Interviewer: The target is a response regulator transcription factor from a Chloroflexota bacterium.

Target sequence: MSIVALVPDLIAGSWIEDAAARAGVTVRRVAAPDELPPAGGVELLVVDWGERQPGWGTTLSDWRDEAGPAGPAILLFGPHRDLDGHAAARRAGLGPMIARSRLRDELAARLAAGSAGGARR

Starting minibinder: HPTEEEEEELRREADELIDAIIWHFLDRDDPRLRQMLDEMFDAYEEEEMDRELLEAFKRMFREFLRSQ

Predicted structure:
């Protein structure tokens, strides 16, 4: 499973790396959207949406769309109280922003699903 | 006095309700929804959210939805 974390802050990034390491998955961390690898090679992008800058919504949406229908899943997290963040996520069509407190469990669930996915019957 | 498991369940339910209210708030910036969110966030941050208060917020949201 190929995971990229768009997380400018080092401390927040370590939470994602720790969760992925428990599943035996390494995470490529980037600090800005212009550092993203080609979307076609990515299965999940995790974004610290609380640290978003102007233009992130459009940039990330365009990046995902370059991979077509089989493009990466995107998981946005940030401060639950940030109503502007919720609105920005909705306008960008990137899925909902989840609370930071729920990130560890949500990431663990996605990693488990990816590990056991289409190979199992 | 709630157990740790009951407190985690309450937090999950509160988060889900907040998400539902946010979803409607983003469709229509209604002051009643904003007030509910402000009160829920305040109660949550002050660790004053309990089962009775959460059920009261659920009833308020259901009443709002009926009035639409």
């Amino acid at each position: 499973m190929s995971i990229v974390a768009l997380v400018p802050d080092l401390i927040a990034g370590s939470w994602i790396e720790d969760a992925a390491a428990r599943a035996g998955v390494t995470v490529r961390r980037v600090a800005a959207p212009d550092e993203l690898p080609p979307a076609g090679g990515v299965e999940l992008l995790v974004v610290d949406w609380g640290e978003r800058q102007p233009g992130w919504g459009t940039t990330l949406s365009d990046w995902r769309d370059e991979a077509g229908p089989a493009g990466p899943a995107i998981l946005l997290f940030g401060p639950h109280r940030d109503l502007d963040g919720h609105a920005a996520a909705r306008r960008a069509g990137l899925g909902p922003m989840i609370a930071r407190s729920r990130l560890r469990d949500e990431l663990a669930a996605r990693l488990a699903a990816g590990s056991a996915g289409g190979a199992r019957r | 006095h709630p157990t740790e498991e009951e407190e985690e369940e309450l937090r999950r339910e509160a988060d889900e309700l907040i998400d539902a209210i946010i979803w409607h708030f983003l469709d229509r910036d209604d002051p009643r929804l904003r007030q509910m969110l402000d009160e829920m966030f305040d109660a949550y941050e002050e660790e004053e959210m309990d089962r009775e208060l959460l059920e009261a917020f659920k009833r308020m949201f259901r009443e709002f939805l009926r009035s639409q």

All structures and outcomes here are computed predictions, not experimental measurements.

What happens with I22H and F25W in the binder?

Designer: The design ranks far worse, so the starting sequence remains the parent. Binder I22 and F25 lie against target L83, with I22 also reaching H86, but the variant cannot be placed reliably. A polar histidine or bulky tryptophan may suit that patch poorly.

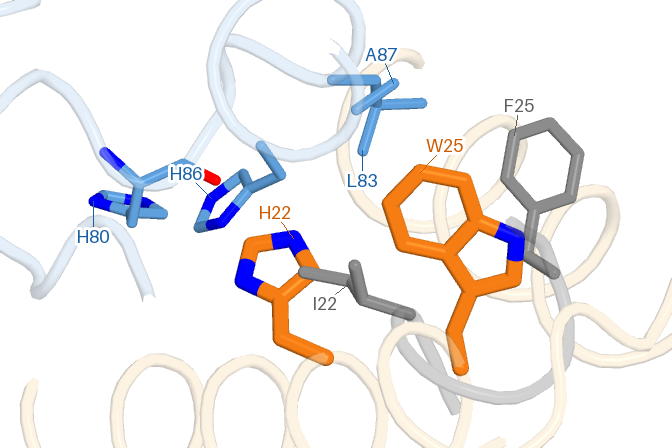
I22H and F25W near target H80, L83, H86 and A87, with old side chains gray, new ones orange and target residues blue. Each close-up shows one of several predicted models, with close polar atoms joined by dashes; a bond that most other predictions lack is treated as absent in the text.

Interviewer: And E16D with F25Y?

Designer: It ranks better and becomes the parent. Tyrosine keeps the contact with target L83, and neither acid at binder position 16 has a steady partner. Binder D15 stops resting against target R102, while binder E8 nears the similarly charged target D105. These contacts don't explain the gain.

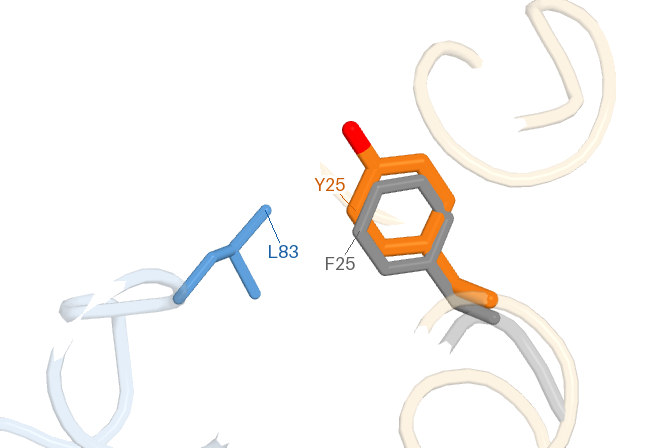
F25Y beside target L83.

Interviewer: What about R12N, I18M and F41H?

Designer: That design comes out far behind, with no dependable binding arrangement. In the parent, binder I18 and F41 both meet target H80, F41 also meets R81, and binder R12 has no steady contact. No single substitution can be blamed from this alone.

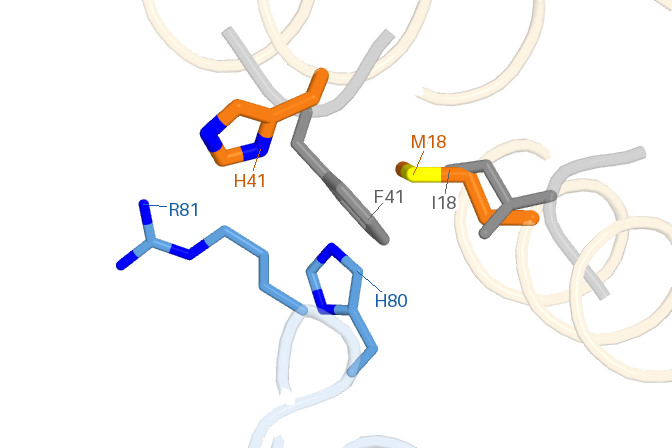
F41H and I18M with target H80 and R81.

Interviewer: Suppose F41H is paired with D15L.

Designer: It ranks lower. Histidine still touches target H80 and R81, while leucine trades a salt bridge to target R102 for contact with A99 and R102. Binder D16 and D19 form bridges to that arginine, but D19 loses its hydrogen bond to target H80, which may be part of the cost.

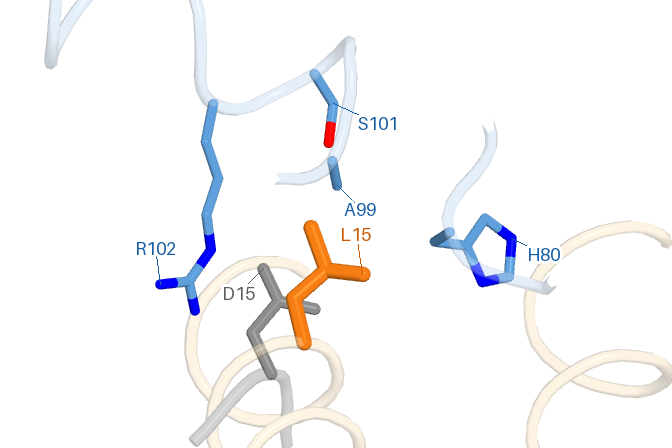
D15L among target H80, A99, S101 and R102.

Interviewer: And R12N with F41H?

Designer: This ranks far worse, and its placement is uncertain. The pair therefore harms this parent even without I18M, perhaps because the binder relies on phenylalanine lying against the target's H80 and R81 loop.

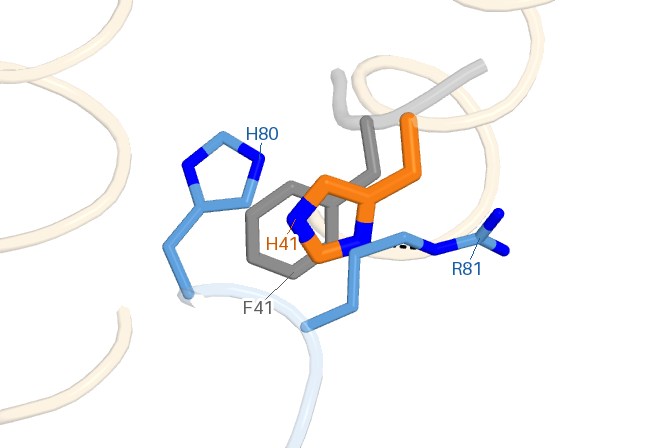
F41H beside target H80 and R81.

Interviewer: How do I18M and R28L fare?

Designer: They rank about level with the parent, which stays. Methionine takes over isoleucine's contact with target H80, so either hydrophobic side chain seems acceptable. Binder position 28 has no steady contact either way, and binder F41 newly reaches target L83.

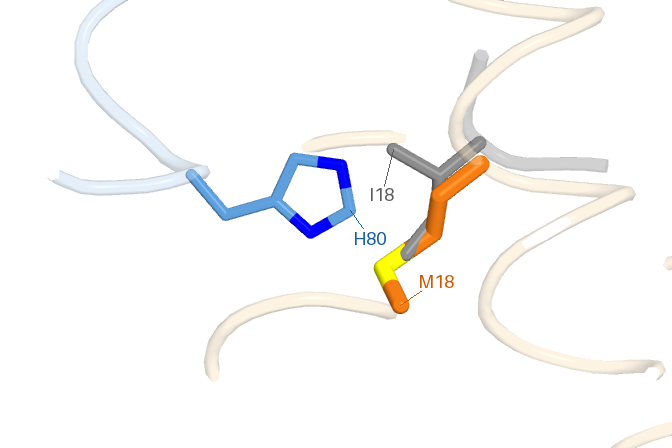
I18M next to target H80.

Interviewer: What do E8D and L37N do?

Designer: The design falls far behind in the prediction, without a reliable bound structure. E8D keeps a negative charge at a position that sat near target D105. L37N makes a hydrophobic neighbor of target L83 polar, a plausible cause, though it isn't isolated.

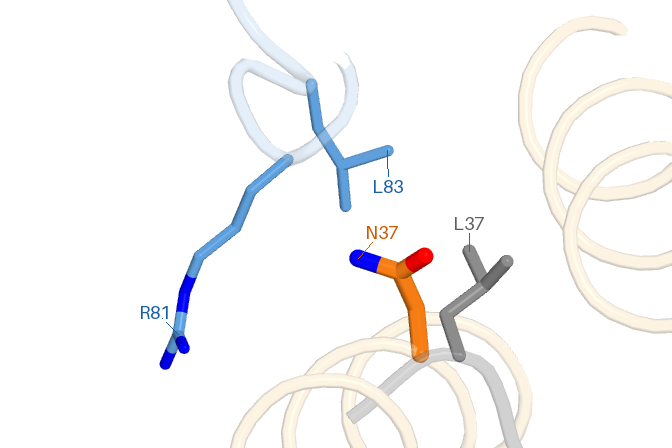
L37N with target R81 and L83.

Interviewer: What about I18M, W23P and D29G?

Designer: This ranks higher, and all three carry forward. Methionine again meets target H80. Proline gives up tryptophan's side-chain contact with target R90 but keeps the backbone hydrogen bond, and binder loop position 29 still has no steady partner. Binder D15 gains a hydrogen bond to target H80, and binder D16 and D19 form salt bridges to target R102. Binder E8 and I22 disengage from target D105 and L83, respectively. Better charge pairing may explain the gain.

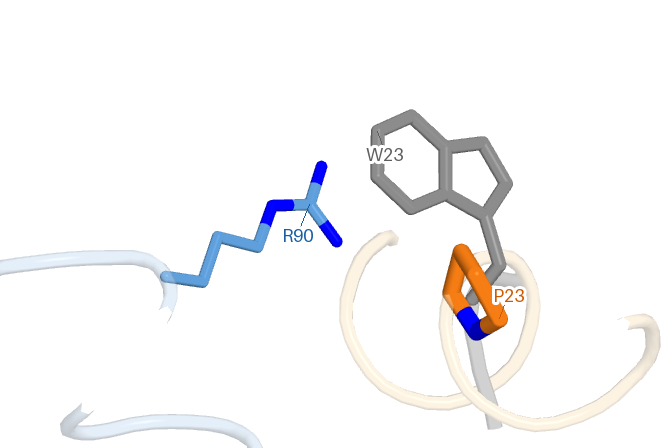
W23P beside target R90.

Interviewer: And D15L with A56S?

Designer: It comes out ahead and is the new parent. Binder position 15 loses its contacts with target H80 but stays against R102, adding a backbone hydrogen bond. Position 56, in the binder's third helix, has no steady contact. Leucine may suit the arginine's hydrocarbon stem now that neighboring acids pair with its charge, although A56S could contribute.

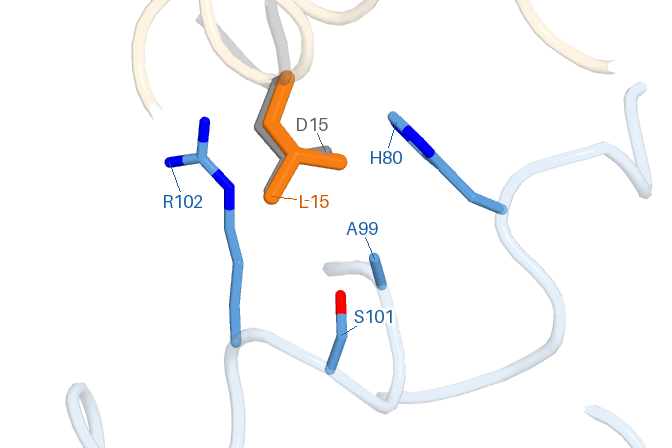
D15L near target H80, A99, S101 and R102.

Interviewer: What follows from L15D and M18S?

Designer: The design is expected to be a much weaker binder. Aspartate touches target H80 but loses leucine's interactions with R102. The short serine only grazes target H80, and binder F41 loses target L83. Reduced hydrophobic coverage is a likely reason.

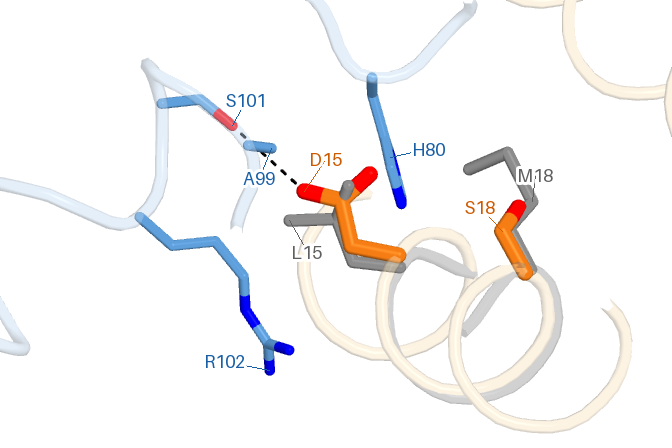
L15D and M18S with target H80, A99, S101 and R102.

Interviewer: How about D27E and F41W?

Designer: It ranks far lower. Glutamate keeps the charge but loses the salt bridge to target R90, suggesting that length matters. Tryptophan retains phenylalanine's contacts and adds a hydrogen bond to target H80, while binder L15 loses its backbone bond to target R102. The losses may outweigh that addition.

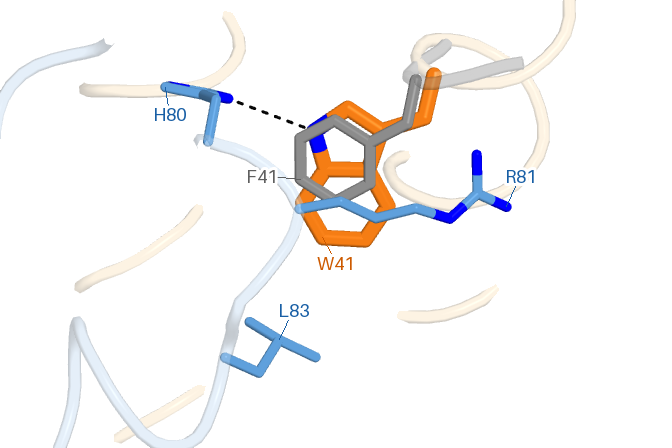
F41W among target H80, R81 and L83.

Interviewer: And D19F with L37F?

Designer: That comes out far behind, with no trustworthy placement. Phenylalanine can supply neither binder D19's hydrogen bond to target H80 nor its salt bridge to R102. Binder L37 only brushes target L83 in this parent, but extra bulk there could also matter.

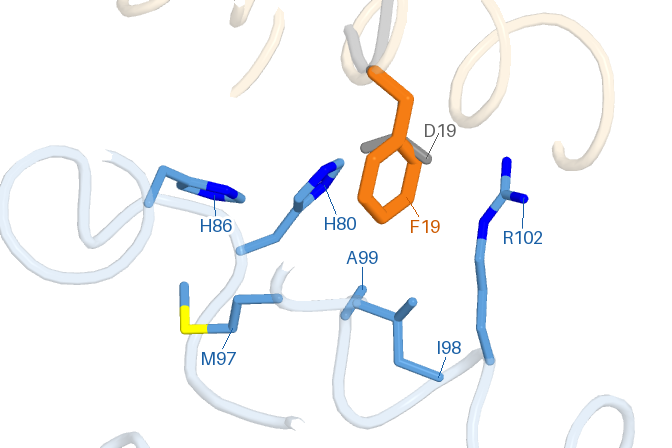
D19F laid onto the parent's pose, with target H80, H86, A99 and R102.

Interviewer: What happens with D16T and I22L?

Designer: The design ranks much worse, and the prediction leaves its position unresolved. Threonine removes a charge that pairs with target R102. Leucine stays hydrophobic but branches differently from isoleucine, so it may fit less well against target H86.

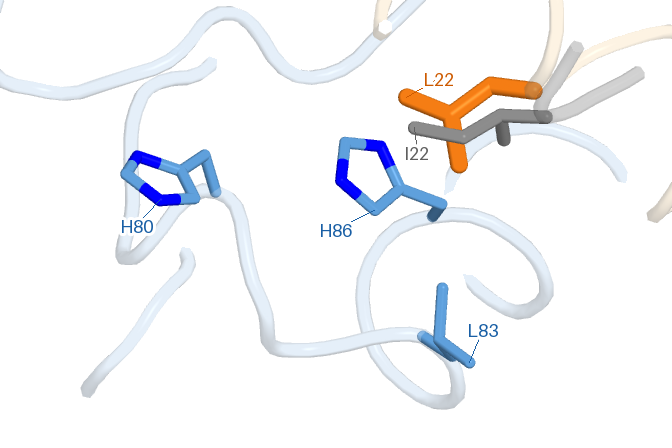
I22L near target H80, L83 and H86.

Interviewer: And L26Y with D27Q?

Designer: A far weaker binder is predicted, with no clear way of docking. Binder L26 nestles against target H86, A87 and R90, where tyrosine may be too large. Neutral glutamine also cannot replace the salt bridge to target R90.

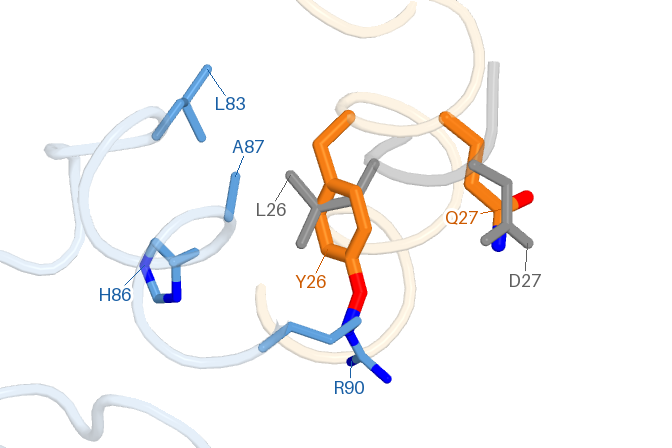
L26Y and D27Q with target L83, H86, A87 and R90.

Interviewer: What do R12N and F41H do on the current parent?

Designer: They rank better and are kept. Where arginine only skims target R102, asparagine makes a backbone hydrogen bond, while binder L15 loses its own. Histidine lets go of target L83 but stays against H80 and R81, hydrogen bonding to H80's side chain and backbone. Binder L15, I22 and E45 gain contact with target A99, L83 and R81, respectively. The same pair ranks far worse on an earlier parent, so its value appears to depend on the intervening substitutions.

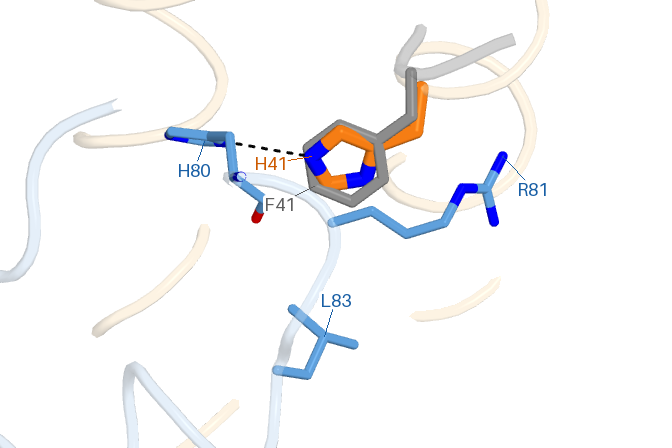
F41H with target H80, R81 and L83.

Interviewer: How about I22F and D27M?

Designer: That design ranks far lower and has no convincing bound arrangement. Phenylalanine may crowd target L83 and H86, where isoleucine sits, and methionine lacks the charge to pair with target R90.

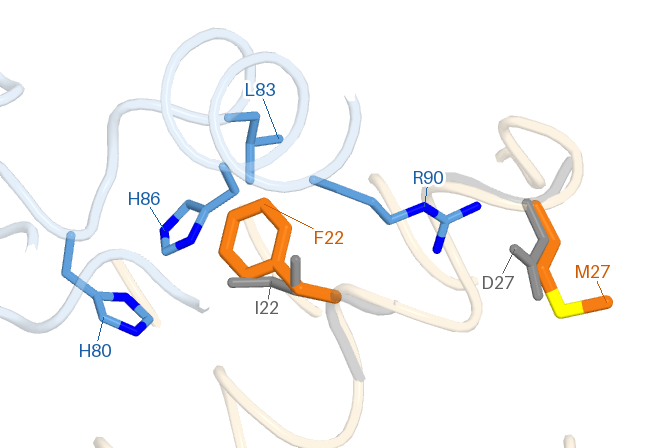
I22F and D27M laid onto the parent's pose, with target H80, L83, H86 and R90.

Interviewer: Which design is best overall?

Designer: The one carrying R12N, D15L, E16D, I18M, W23P, F25Y, D29G, F41H and A56S. It ranks far better than the start, and its interface is predicted with confidence.

Final sequence: HPTEEEEEELRNEALDLMDAIIPHYLDRGDPRLRQMLDEMHDAYEEEEMDRELLESFKRMFREFLRSQ

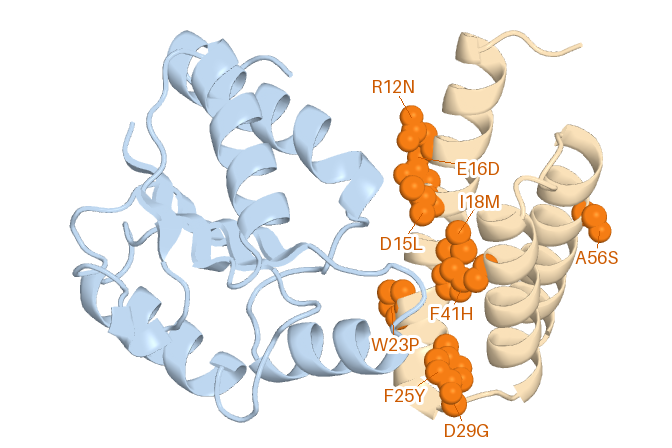
The final complex, with the target pale blue, the binder pale orange and side chains that differ from the start as orange spheres.

Interviewer: What does this target want from a binder?

Designer: The predictions favor a largely hydrophobic stripe along the binder's first helix. L15 meets target A99 and R102, methionine or isoleucine at 18 covers target H80, and I22, Y25 and L26 lie along the target helix bearing L83, H86 and A87.

Around it, they favor acids facing arginines: binder D16 and D19 for target R102, D27 for target R90, and D42 and E45 for target R81. Binder position 41 suits a ring against target H80 and R81, though histidine comes out ahead only alongside N12 in the later parent.

They argue against replacing binder I22, D19 or D27, even conservatively at 22 and 27, against enlarging L26 or L37, and against small polar residues at 18 or 37. Those warnings are inferences from combined substitutions, and a change that ranks poorly on one parent can rank well on another.